Designing a nanobody against Streptomyces ferrous iron transport protein A

This site posed a problem of mixed chemistry. Built largely from loops, it set greasy side chains beside charged groups and exposed backbone, so a binder had to cover nonpolar surface without leaving polar atoms unpaired. The target was ferrous iron transport protein A from Streptomyces, possibly one domain of it. All structures and outcomes here were model predictions, and experiments might show different effects.

Target sequence: MEPVRKKDIHMTIRYYLSFSMDPLMPREGEGDFNFFALGDGEINSTGGTVVRLDPGQQGSLDVCTSDTRYVRRLEVAELTPGTQLCVVNKGNVGLIEIRALPDPKAPSSYLTFDATIWRQAIRSQ

Starting nanobody: QVQLQESGGGLVQAGGSLRLSCAASGSLVSKHVVTWYRQAPGKQREWVATMLSTGLKFYASSVEGRFTLSRDNAKNTVYLQMNSLKPEDTAVYYCNLLRGTEEYWGQGTQVTVSS

Structure prediction before any mutation:
């Protein structure tokens, strides 16, 4: 199964990435991978699950479909560059690698990440 | 009881500047997600900018580079500096504070940008 990949996605607050949409680009609203204006900045998935992988752990389709350390949400403060997240929603599996965090000293902030998406990788389940 | 008061609106020519203030009482702005929205007649309310409690600042694409958020914790006030104003920025601007499930709105301040 060949994934869809995009590097250097910049996502502002109140935006989400849809794993099924082409081109892969953030849009205002909520969906598979959200950046919510809540608390210190919240990462979640509407109707899906998120797993934060261990530092240095490399995600893959196999890892993301077998890891059960589900959380409903993560705060941006819990992330560091290089953090990998597995996001599973509606049969799609997304591997998100954080490249840059929002910077409070910057005039405008973004969450910057790479995405690897296996579409319809989980069927009938 | 939390109360919010927006101020600083007015009439300005295109290319001009205004600074809006959102002053709070009854709770600290530094503990909330503070959001500016705007609503023009006949349109839906539009997100403008958000400051998280950590000081992280985010802007709608239509205002990025022109509008700047700041906070003065001693005055319990968040500011929206609006530069290079365009007629399209004409709206009532609302300040919103959010903490958990508790959400508070101000009454709004009118901004009118003439061409």
């Amino acid at each position: 199964m060949e994934p869809v990949r995009k590097k250097d996605i910049h996502m502002t607050i109140r935006y989400y990435l849809s794993f099924s949409m082409d081109p892969l680009m953030p849009r205002e609203g909520e969906g598979d991978f959200n950046f919510f204006a809540l608390g210190d900045g919240e990462i979640n998935s509407t109707g899906g699950t998120v797993v934060r992988l261990d530092p240095g752990q490399q995600g893959s389709l196999d890892v993301c479909t077998s890891d059960t350390r589900y959380v409903r949400r993560l705060e941006v403060a819990e992330l560091t560059p290089g953090t990998q997240l597995c996001v599973v929603n509606k049969g799609n599996v997304g591997l998100i690698e954080i490249r840059a965090l929002p910077d409070p000293k910057a005039p405008s902030s973004y969450l910057t990440f790479d995405a690897t998406i296996w579409r319809q990788a989980i069927r009938s389940q | 009881q939390v109360q919010l008061q927006e101020s600083g609106g007015g009439l300005v020519q295109a290319g001009g500047s205004l600074r809006l203030s959102c002053a709070a009482s009854g709770s600290l702005v530094s503990k909330h997600v503070v959001t500016w929205y705007r609503q023009a007649p006949g349109k839906q309310r539009e997100w403008v900018a958000t400051m998280l409690s950590t000081g992280l600042k985010f802007y709608a694409s239509s205002v990025e580079g022109r509008f700047t958020l700041s906070r003065d914790n001693a005055k319990n006030t968040v500011y929206l500096q609006m530069n290079s104003l365009k007629p399209e920025d004409t709206a009532v601007y609302y300040c919103n504070l959010l903490r958990g499930t508790e959400e508070y709105w101000g009454q709004g301040t009118q901004v009118t940008v003439s061409s």

Numbering ran sequentially along each chain, without an antibody numbering scheme. At the start, the nanobody's second binding loop, CDR2, supplied most contacts, reaching target Thr12, Ile13, Phe35, Asp40 and the loop around Pro102 to Ser109. From the framework, binder Tyr37 hydrogen-bonded to target Arg14, and binder Glu64 to target Ser108 and Tyr110. Every mutation was in the nanobody, and each variant was made from and compared with the best design so far, called the template.

(1) The CDR3 mutation p.Leu98Arg was disfavored by the calculation. Binder Leu98 had rested against target Leu38, whereas the arginine variant could not be placed with confidence. A charged group may have been a poor partner for that nonpolar side chain. The starting design remained the template.

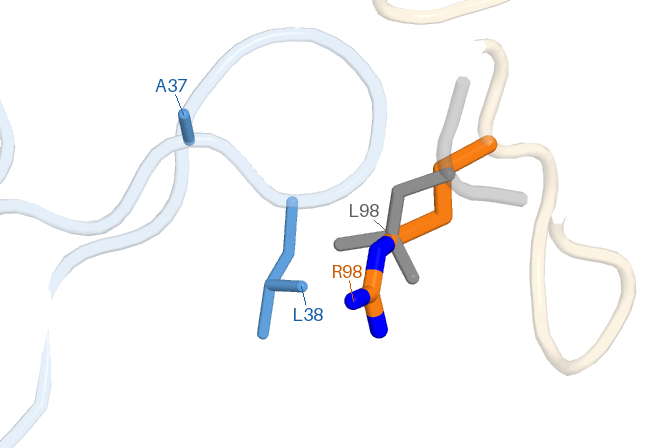
Mutation p.Leu98Arg near target Ala37 and Leu38, with the old side chain gray, the new one orange and target residues blue. Throughout, dashed lines are the polar contacts of just the one model drawn; the text counts only contacts that most of the models share.

(2) Together, p.Thr54Leu and p.Lys57His in CDR2 gave a predicted gain. Leu54 kept threonine's contact with target Asp40 and added a hydrogen bond from its own backbone, while binder Ser53 bonded to the backbone of target Gly39. His57 retained a backbone bond to target Ser109 but lacked lysine's bond to Pro104. Neither mutation could be credited separately, and both entered the template.

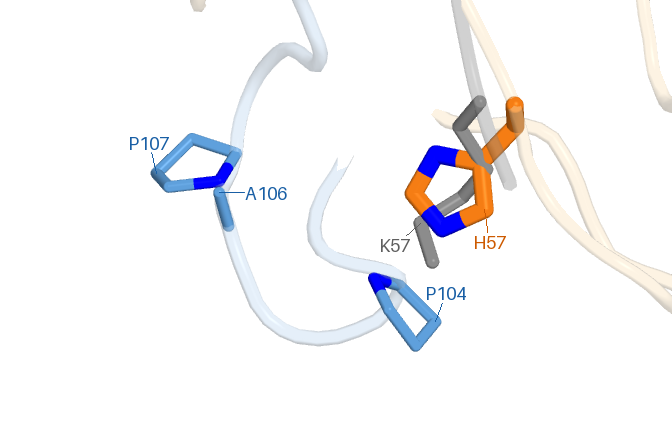
Mutation p.Lys57His with target Pro104, Ala106 and Pro107.

(3) With p.Phe58Ser in CDR2, the design ranked far better. The phenylalanine had lain against target Ile13, Phe35, Pro102 and Ser109. Serine touched Thr12 and Ile13 and hydrogen-bonded to the Ile13 backbone, while binder Leu56 gained contact with target Asp103 and Ser109. A small polar residue probably satisfied the backbone and let the loop settle. Ser58 was carried forward.

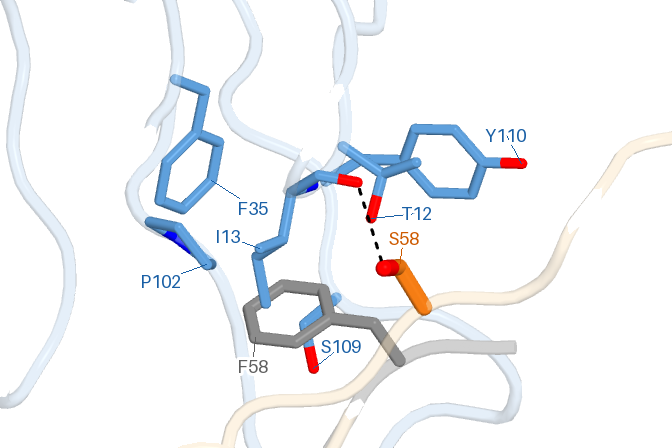
Mutation p.Phe58Ser among target Thr12, Ile13, Phe35, Pro102, Ser109 and Tyr110.

(4) The CDR2 pair p.Leu52Ile and p.Leu54Val was predicted to bind worse. Ile52 met the same target residues as leucine, namely Ile13, Ala37 and Asp40. Val54 still touched Asp40 but lost the backbone hydrogen bond, and binder Val33 parted from target Leu38 and Gly39. Both new side chains branched close to the backbone, which may have constrained the loop. Neither was kept.

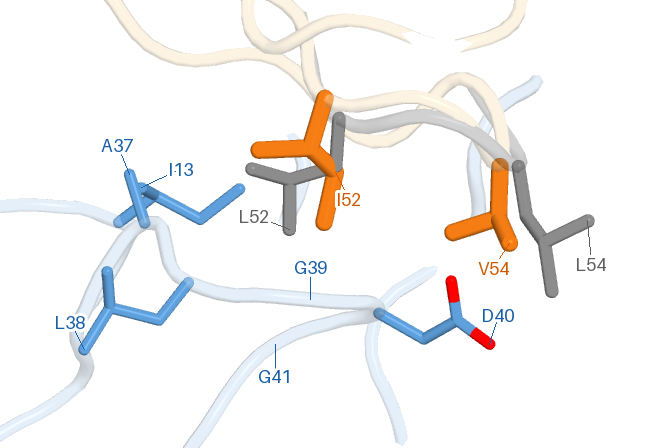
Mutations p.Leu52Ile and p.Leu54Val beside target Ile13 and Ala37 through Gly41.

(5) Combining p.Val33Thr in CDR1 with p.Leu56Trp, p.His57Lys and p.Tyr59Gln in CDR2 was computed to be favorable. Trp56 kept leucine's contacts with target Pro102, Pro104 and Ser109, extended to Phe35, Val76 and Ala77, and hydrogen-bonded to the Pro102 backbone. It thus covered some surface that binder Phe58 had vacated.

The restored Lys57 bonded to the backbone of target Pro104 and Ala106, where histidine had by then bonded to Ala106 and Pro107, and its own backbone added a link to Thr12. Gln59 turned tyrosine's glancing contacts into hydrogen bonds with target Tyr15, Pro107 and Ser108. Thr33 only grazed target Ala37 and Gly39, where valine had packed, and the Leu54 backbone bond to target Asp40 disappeared. The gain belonged to the set, and all four mutations joined the template.

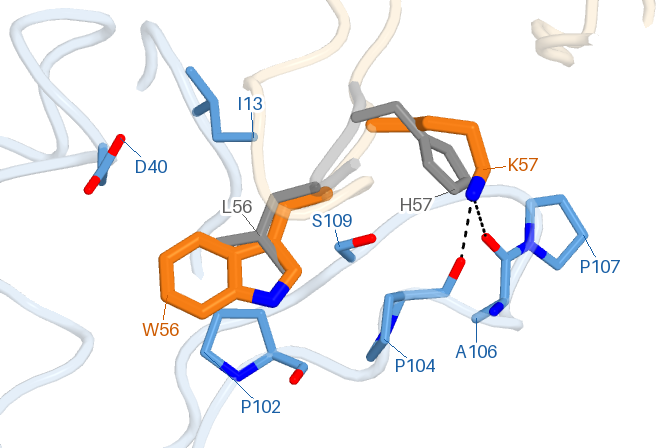
Mutations p.Leu56Trp and p.His57Lys with target Ile13, Asp40, Pro102, Pro104, Ala106, Pro107 and Ser109.

(6) For p.Trp56Thr, the result was a large predicted loss. No reliable binding arrangement emerged. Threonine was presumably too short to span the nonpolar surface from target Phe35 to Pro104, as the tryptophan ring had done. Trp56 stayed.

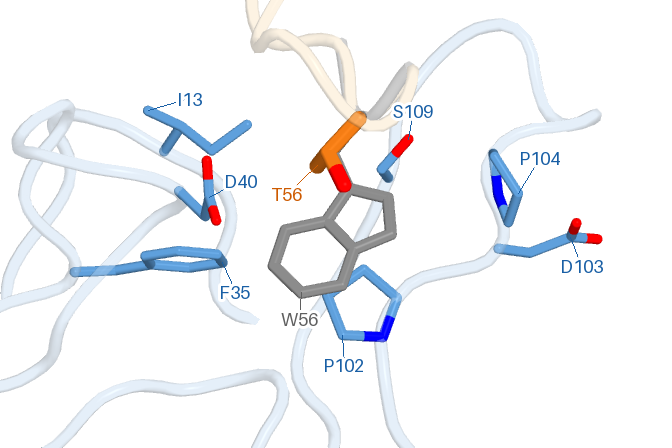
Mutation p.Trp56Thr laid onto the template's pose, with target Ile13, Phe35, Asp40, Pro102 to Pro104 and Ser109.

(7) The variant carrying p.Thr33Gln and p.Gln59Tyr ranked worse. Gln33 reached further than threonine, touching target Ala37 and bonding to its backbone. Tyr59 preserved the bonds to target Tyr15 and Pro107 but merely leaned on Ser108, to which glutamine had hydrogen-bonded. That exchange may have mattered, although the two effects could not be separated. The template was unchanged.

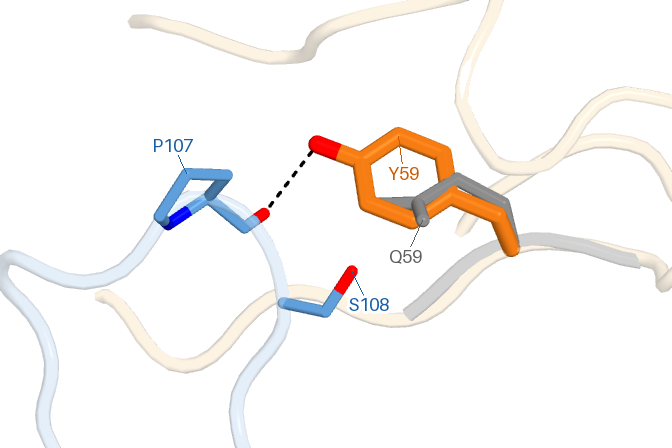
Mutation p.Gln59Tyr beside target Pro107 and Ser108.

(8) The mutation p.Ser58Thr was strongly disfavored by the calculation. Threonine still touched target Thr12 and Ile13, but hydrogen-bonded to Thr12 instead of the Ile13 backbone. Binder Tyr37, Lys57 and Gln59 also lost their bonds to target Arg14, Thr12 and Tyr15, respectively. One added methyl group apparently disturbed a closely fitted network, so Ser58 was retained.

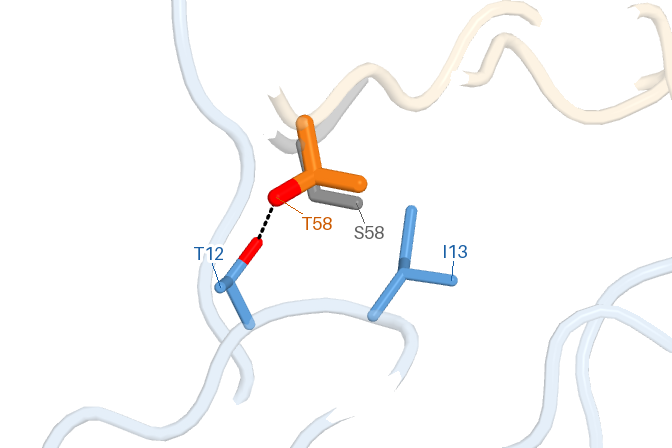
Mutation p.Ser58Thr against target Thr12 and Ile13.

(9) A CDR2 set of p.Thr50Tyr, p.Leu52Ala, p.Trp56Leu and p.Gln59Tyr was predicted to bind far worse. Tyr50 packed against target Ile13, Arg14 and Ala37, which threonine had only brushed, and bonded to the Gly39 backbone. Ala52 traded target Ile13 and Ala37 for Asp40. Leu56 gave up target Phe35, Val76, Ala77 and the Pro102 hydrogen bond, and Tyr59 again lacked the bond to target Ser108. The new contacts seemingly could not repay these losses, and the set was dropped.

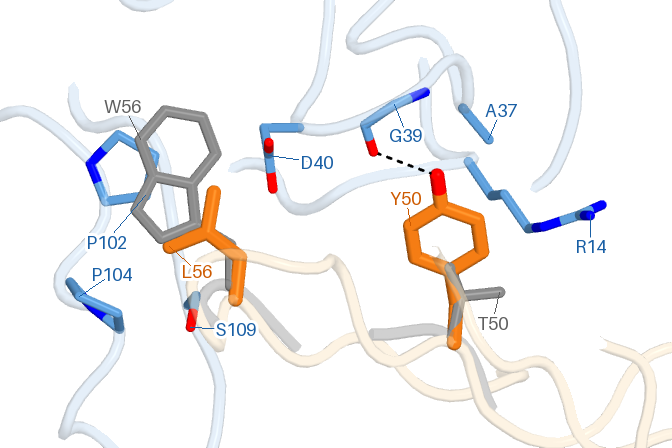
Mutations p.Trp56Leu and p.Thr50Tyr with target Arg14, Ala37, Gly39, Asp40, Pro102, Pro104 and Ser109.

(10) Introducing p.Thr33Ile and p.Thr35Trp in CDR1 with p.Leu52Arg and p.Lys57Met in CDR2 brought a large predicted loss. The complex could not be modelled confidently, so the cause stayed open. Tryptophan may have crowded target Arg14, arginine put charge where leucine had met target Ile13 and Ala37, and methionine lacked lysine's hydrogen-bonding tip. None was kept.

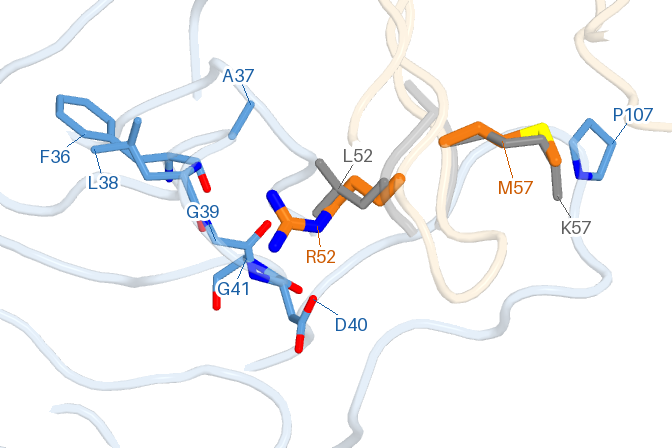
Mutations p.Leu52Arg and p.Lys57Met laid onto the template's pose, with target Phe36 through Gly41 and Pro107.

(11) On its own, p.Thr50Glu in CDR2 was computed to be highly unfavorable. Where threonine had made only light contact, glutamate formed a salt bridge with target Arg14. Binder Trp47 gained a bond to target Glu28 but left Tyr15. The contacts did not readily explain the loss, though stripping water from a carboxylate may have cost more than the salt bridge returned. Thr50 remained.

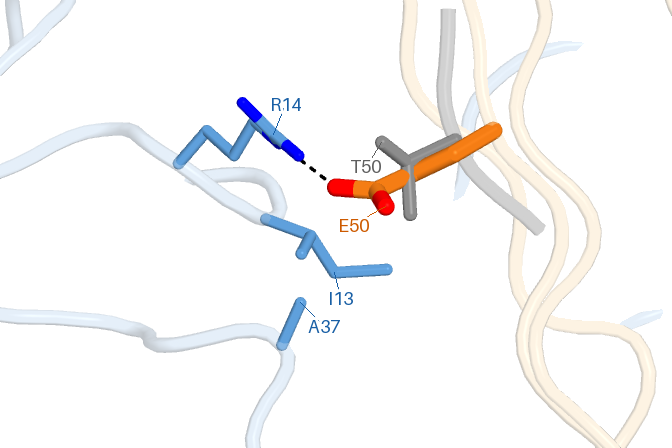
Mutation p.Thr50Glu near target Ile13, Arg14 and Ala37.

(12) With p.Leu52Tyr, the nanobody ranked far worse. Leucine had fitted against target Ile13 and Ala37, but the tyrosine variant yielded no trustworthy placement. The larger, rigid ring probably did not fit that space, and the template stood.

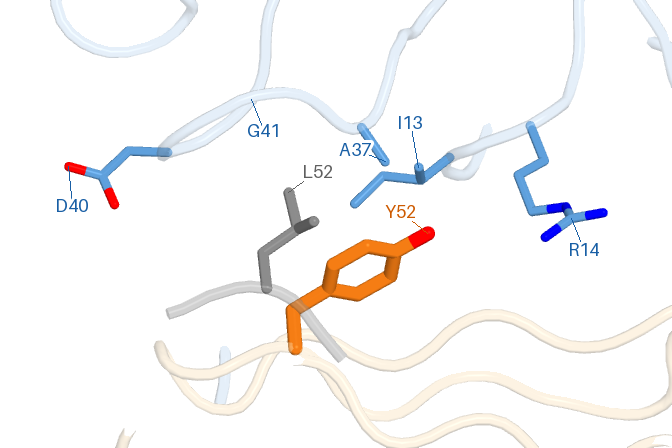
Mutation p.Leu52Tyr with target Ile13, Arg14, Ala37, Asp40 and Gly41.

(13) The combination of p.Thr50Ala, p.Leu54Met, p.Ser58Phe and p.Gln59Lys was heavily disfavored by the calculation. Ala50 only skimmed target Ile13, and Met54 left target Asp40. Lys59 kept the bonds to target Pro107 and Ser108 but lost the one to Tyr15. Phe58 gave up the bond to the target Ile13 backbone and returned to Phe35, Pro102 and Ser109, possibly competing with binder Trp56. This agreed with variant 3 without isolating a cause, and nothing was carried forward.

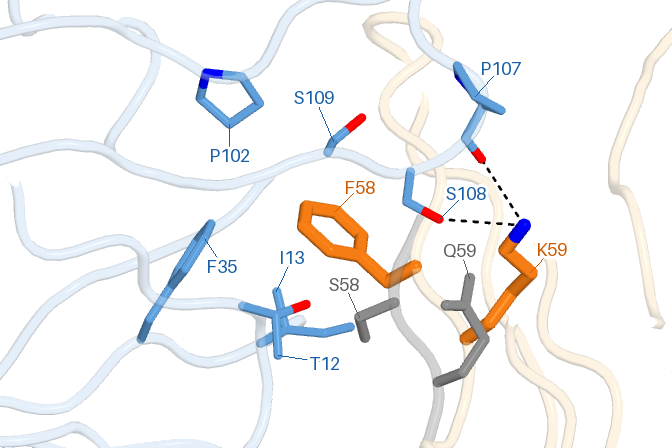
Mutations p.Ser58Phe and p.Gln59Lys with target Thr12, Ile13, Phe35, Pro102 and Pro107 to Ser109.

(14) Pairing p.Leu52Ile with p.Lys57Ser produced a large predicted loss. Ile52 added target Asp40 to leucine's contacts. Ser57 kept its backbone bonds to target Ser109 but lost Thr12, Pro104, Ala106 and Pro107, probably in part through its shorter reach. Binder Tyr37 and Trp56 also lost their bonds to target Arg14 and Pro102, respectively. The pair was set aside.

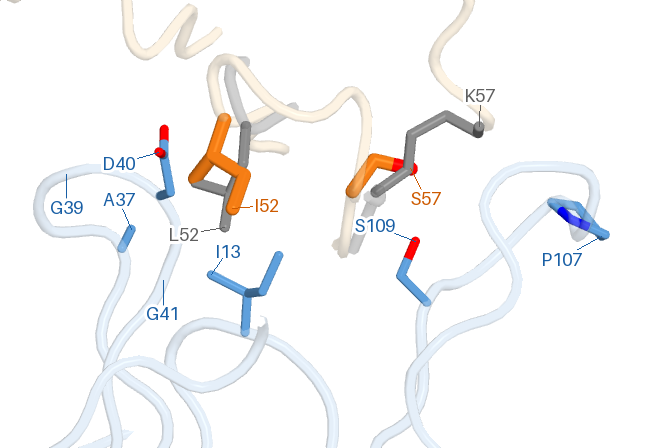
Mutations p.Lys57Ser and p.Leu52Ile with target Ile13, Ala37, Gly39 to Gly41, Pro107 and Ser109.

(15) A variant with p.Thr35Ile in CDR1 and p.Gly55Asp in CDR2 was predicted to bind far worse. Binder Thr35 had lightly touched target Arg14, and Gly55 had grazed target Pro104 and Ser109. The new complex was too uncertain to read. Glycine may have allowed a turn that aspartate strained, or isoleucine may have suited the arginine poorly. Neither was adopted.

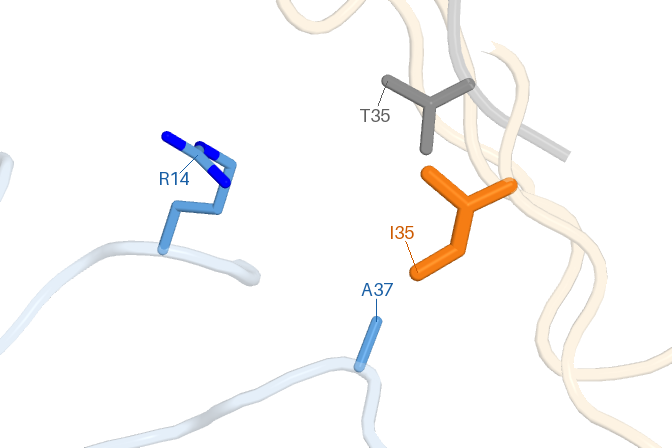
Mutation p.Thr35Ile near target Arg14 and Ala37.

(16) The mutations p.Leu52Val and p.Lys57Gln together ranked far worse. Val52 touched target Asp40 as well as Ile13 and Ala37. Gln57 held target Pro107 and Ser109 but lost lysine's bonds to Thr12, Pro104 and Ala106, and binder Trp56 lost its bond to target Pro102. A shorter, neutral amide may have been a poor substitute for lysine's charged tip. The template again stayed.

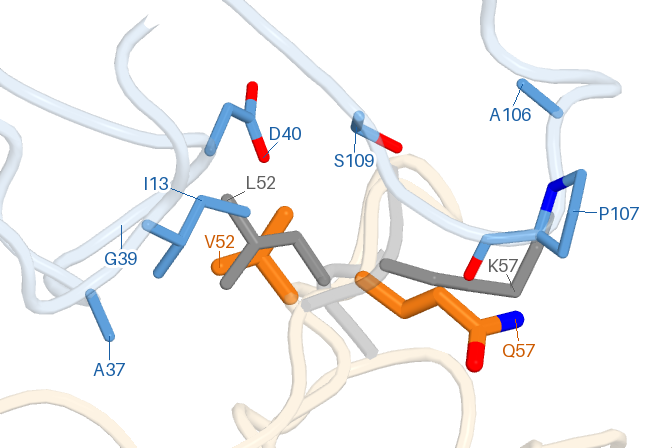
Mutations p.Lys57Gln and p.Leu52Val with target Ile13, Ala37, Gly39, Asp40, Ala106, Pro107 and Ser109.

(17) Alone, p.Leu52Ile was computed to be unfavorable, and it was not kept. Isoleucine again added target Asp40, and binder Thr33 bonded to the backbone of target Ala37, but Trp56 lost its bond to target Pro102. Branching near the backbone may have shifted CDR2. The loss was milder than in variant 14, suggesting that p.Lys57Ser had carried its own cost there.

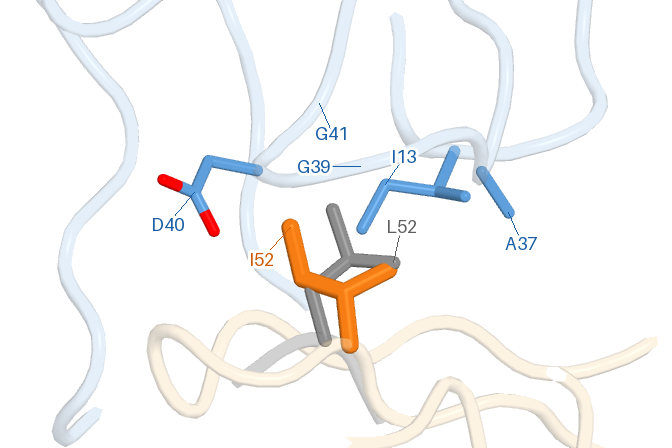
Mutation p.Leu52Ile beside target Ile13, Ala37 and Gly39 to Gly41.

The best design overall was variant 5, which ranked far better than the start and had a confidently predicted interface. It carried p.Val33Thr, p.Thr54Leu, p.Leu56Trp, p.Phe58Ser and p.Tyr59Gln, with position 57 back at lysine.

Final nanobody: QVQLQESGGGLVQAGGSLRLSCAASGSLVSKHTVTWYRQAPGKQREWVATMLSLGWKSQASSVEGRFTLSRDNAKNTVYLQMNSLKPEDTAVYYCNLLRGTEEYWGQGTQVTVSS

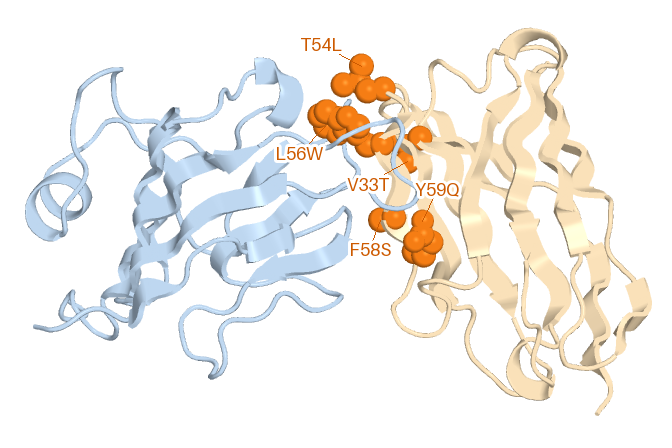
The whole final complex, with the target pale blue, the binder pale orange and side chains that differ from the start as orange spheres.

For this target, the predictions favored an interface carried by CDR2. The clearest preferences were a large aromatic at binder position 56, covering target Phe35, Val76, Ala77 and the nearby prolines; serine at 58, bonding to the target Ile13 backbone; and leucine at 52, against target Ile13 and Ala37. Long polar side chains, Lys57 and Gln59, appeared to suit the target loop from Pro104 to Ser109, though neither was varied alone. Binder Ser53 and Leu54 met target Asp40, while framework Tyr37, Trp47, Ser61 and Glu64 supported the interface at target Arg14, Tyr15, Glu28, Ser108 and Tyr110.

The predictions argued against shrinking binder position 56, enlarging 58, placing isoleucine or tyrosine at 52, and adding charge at 50 or 98. Close fit and paired backbone groups appeared to matter more than an extra contact, even a salt bridge.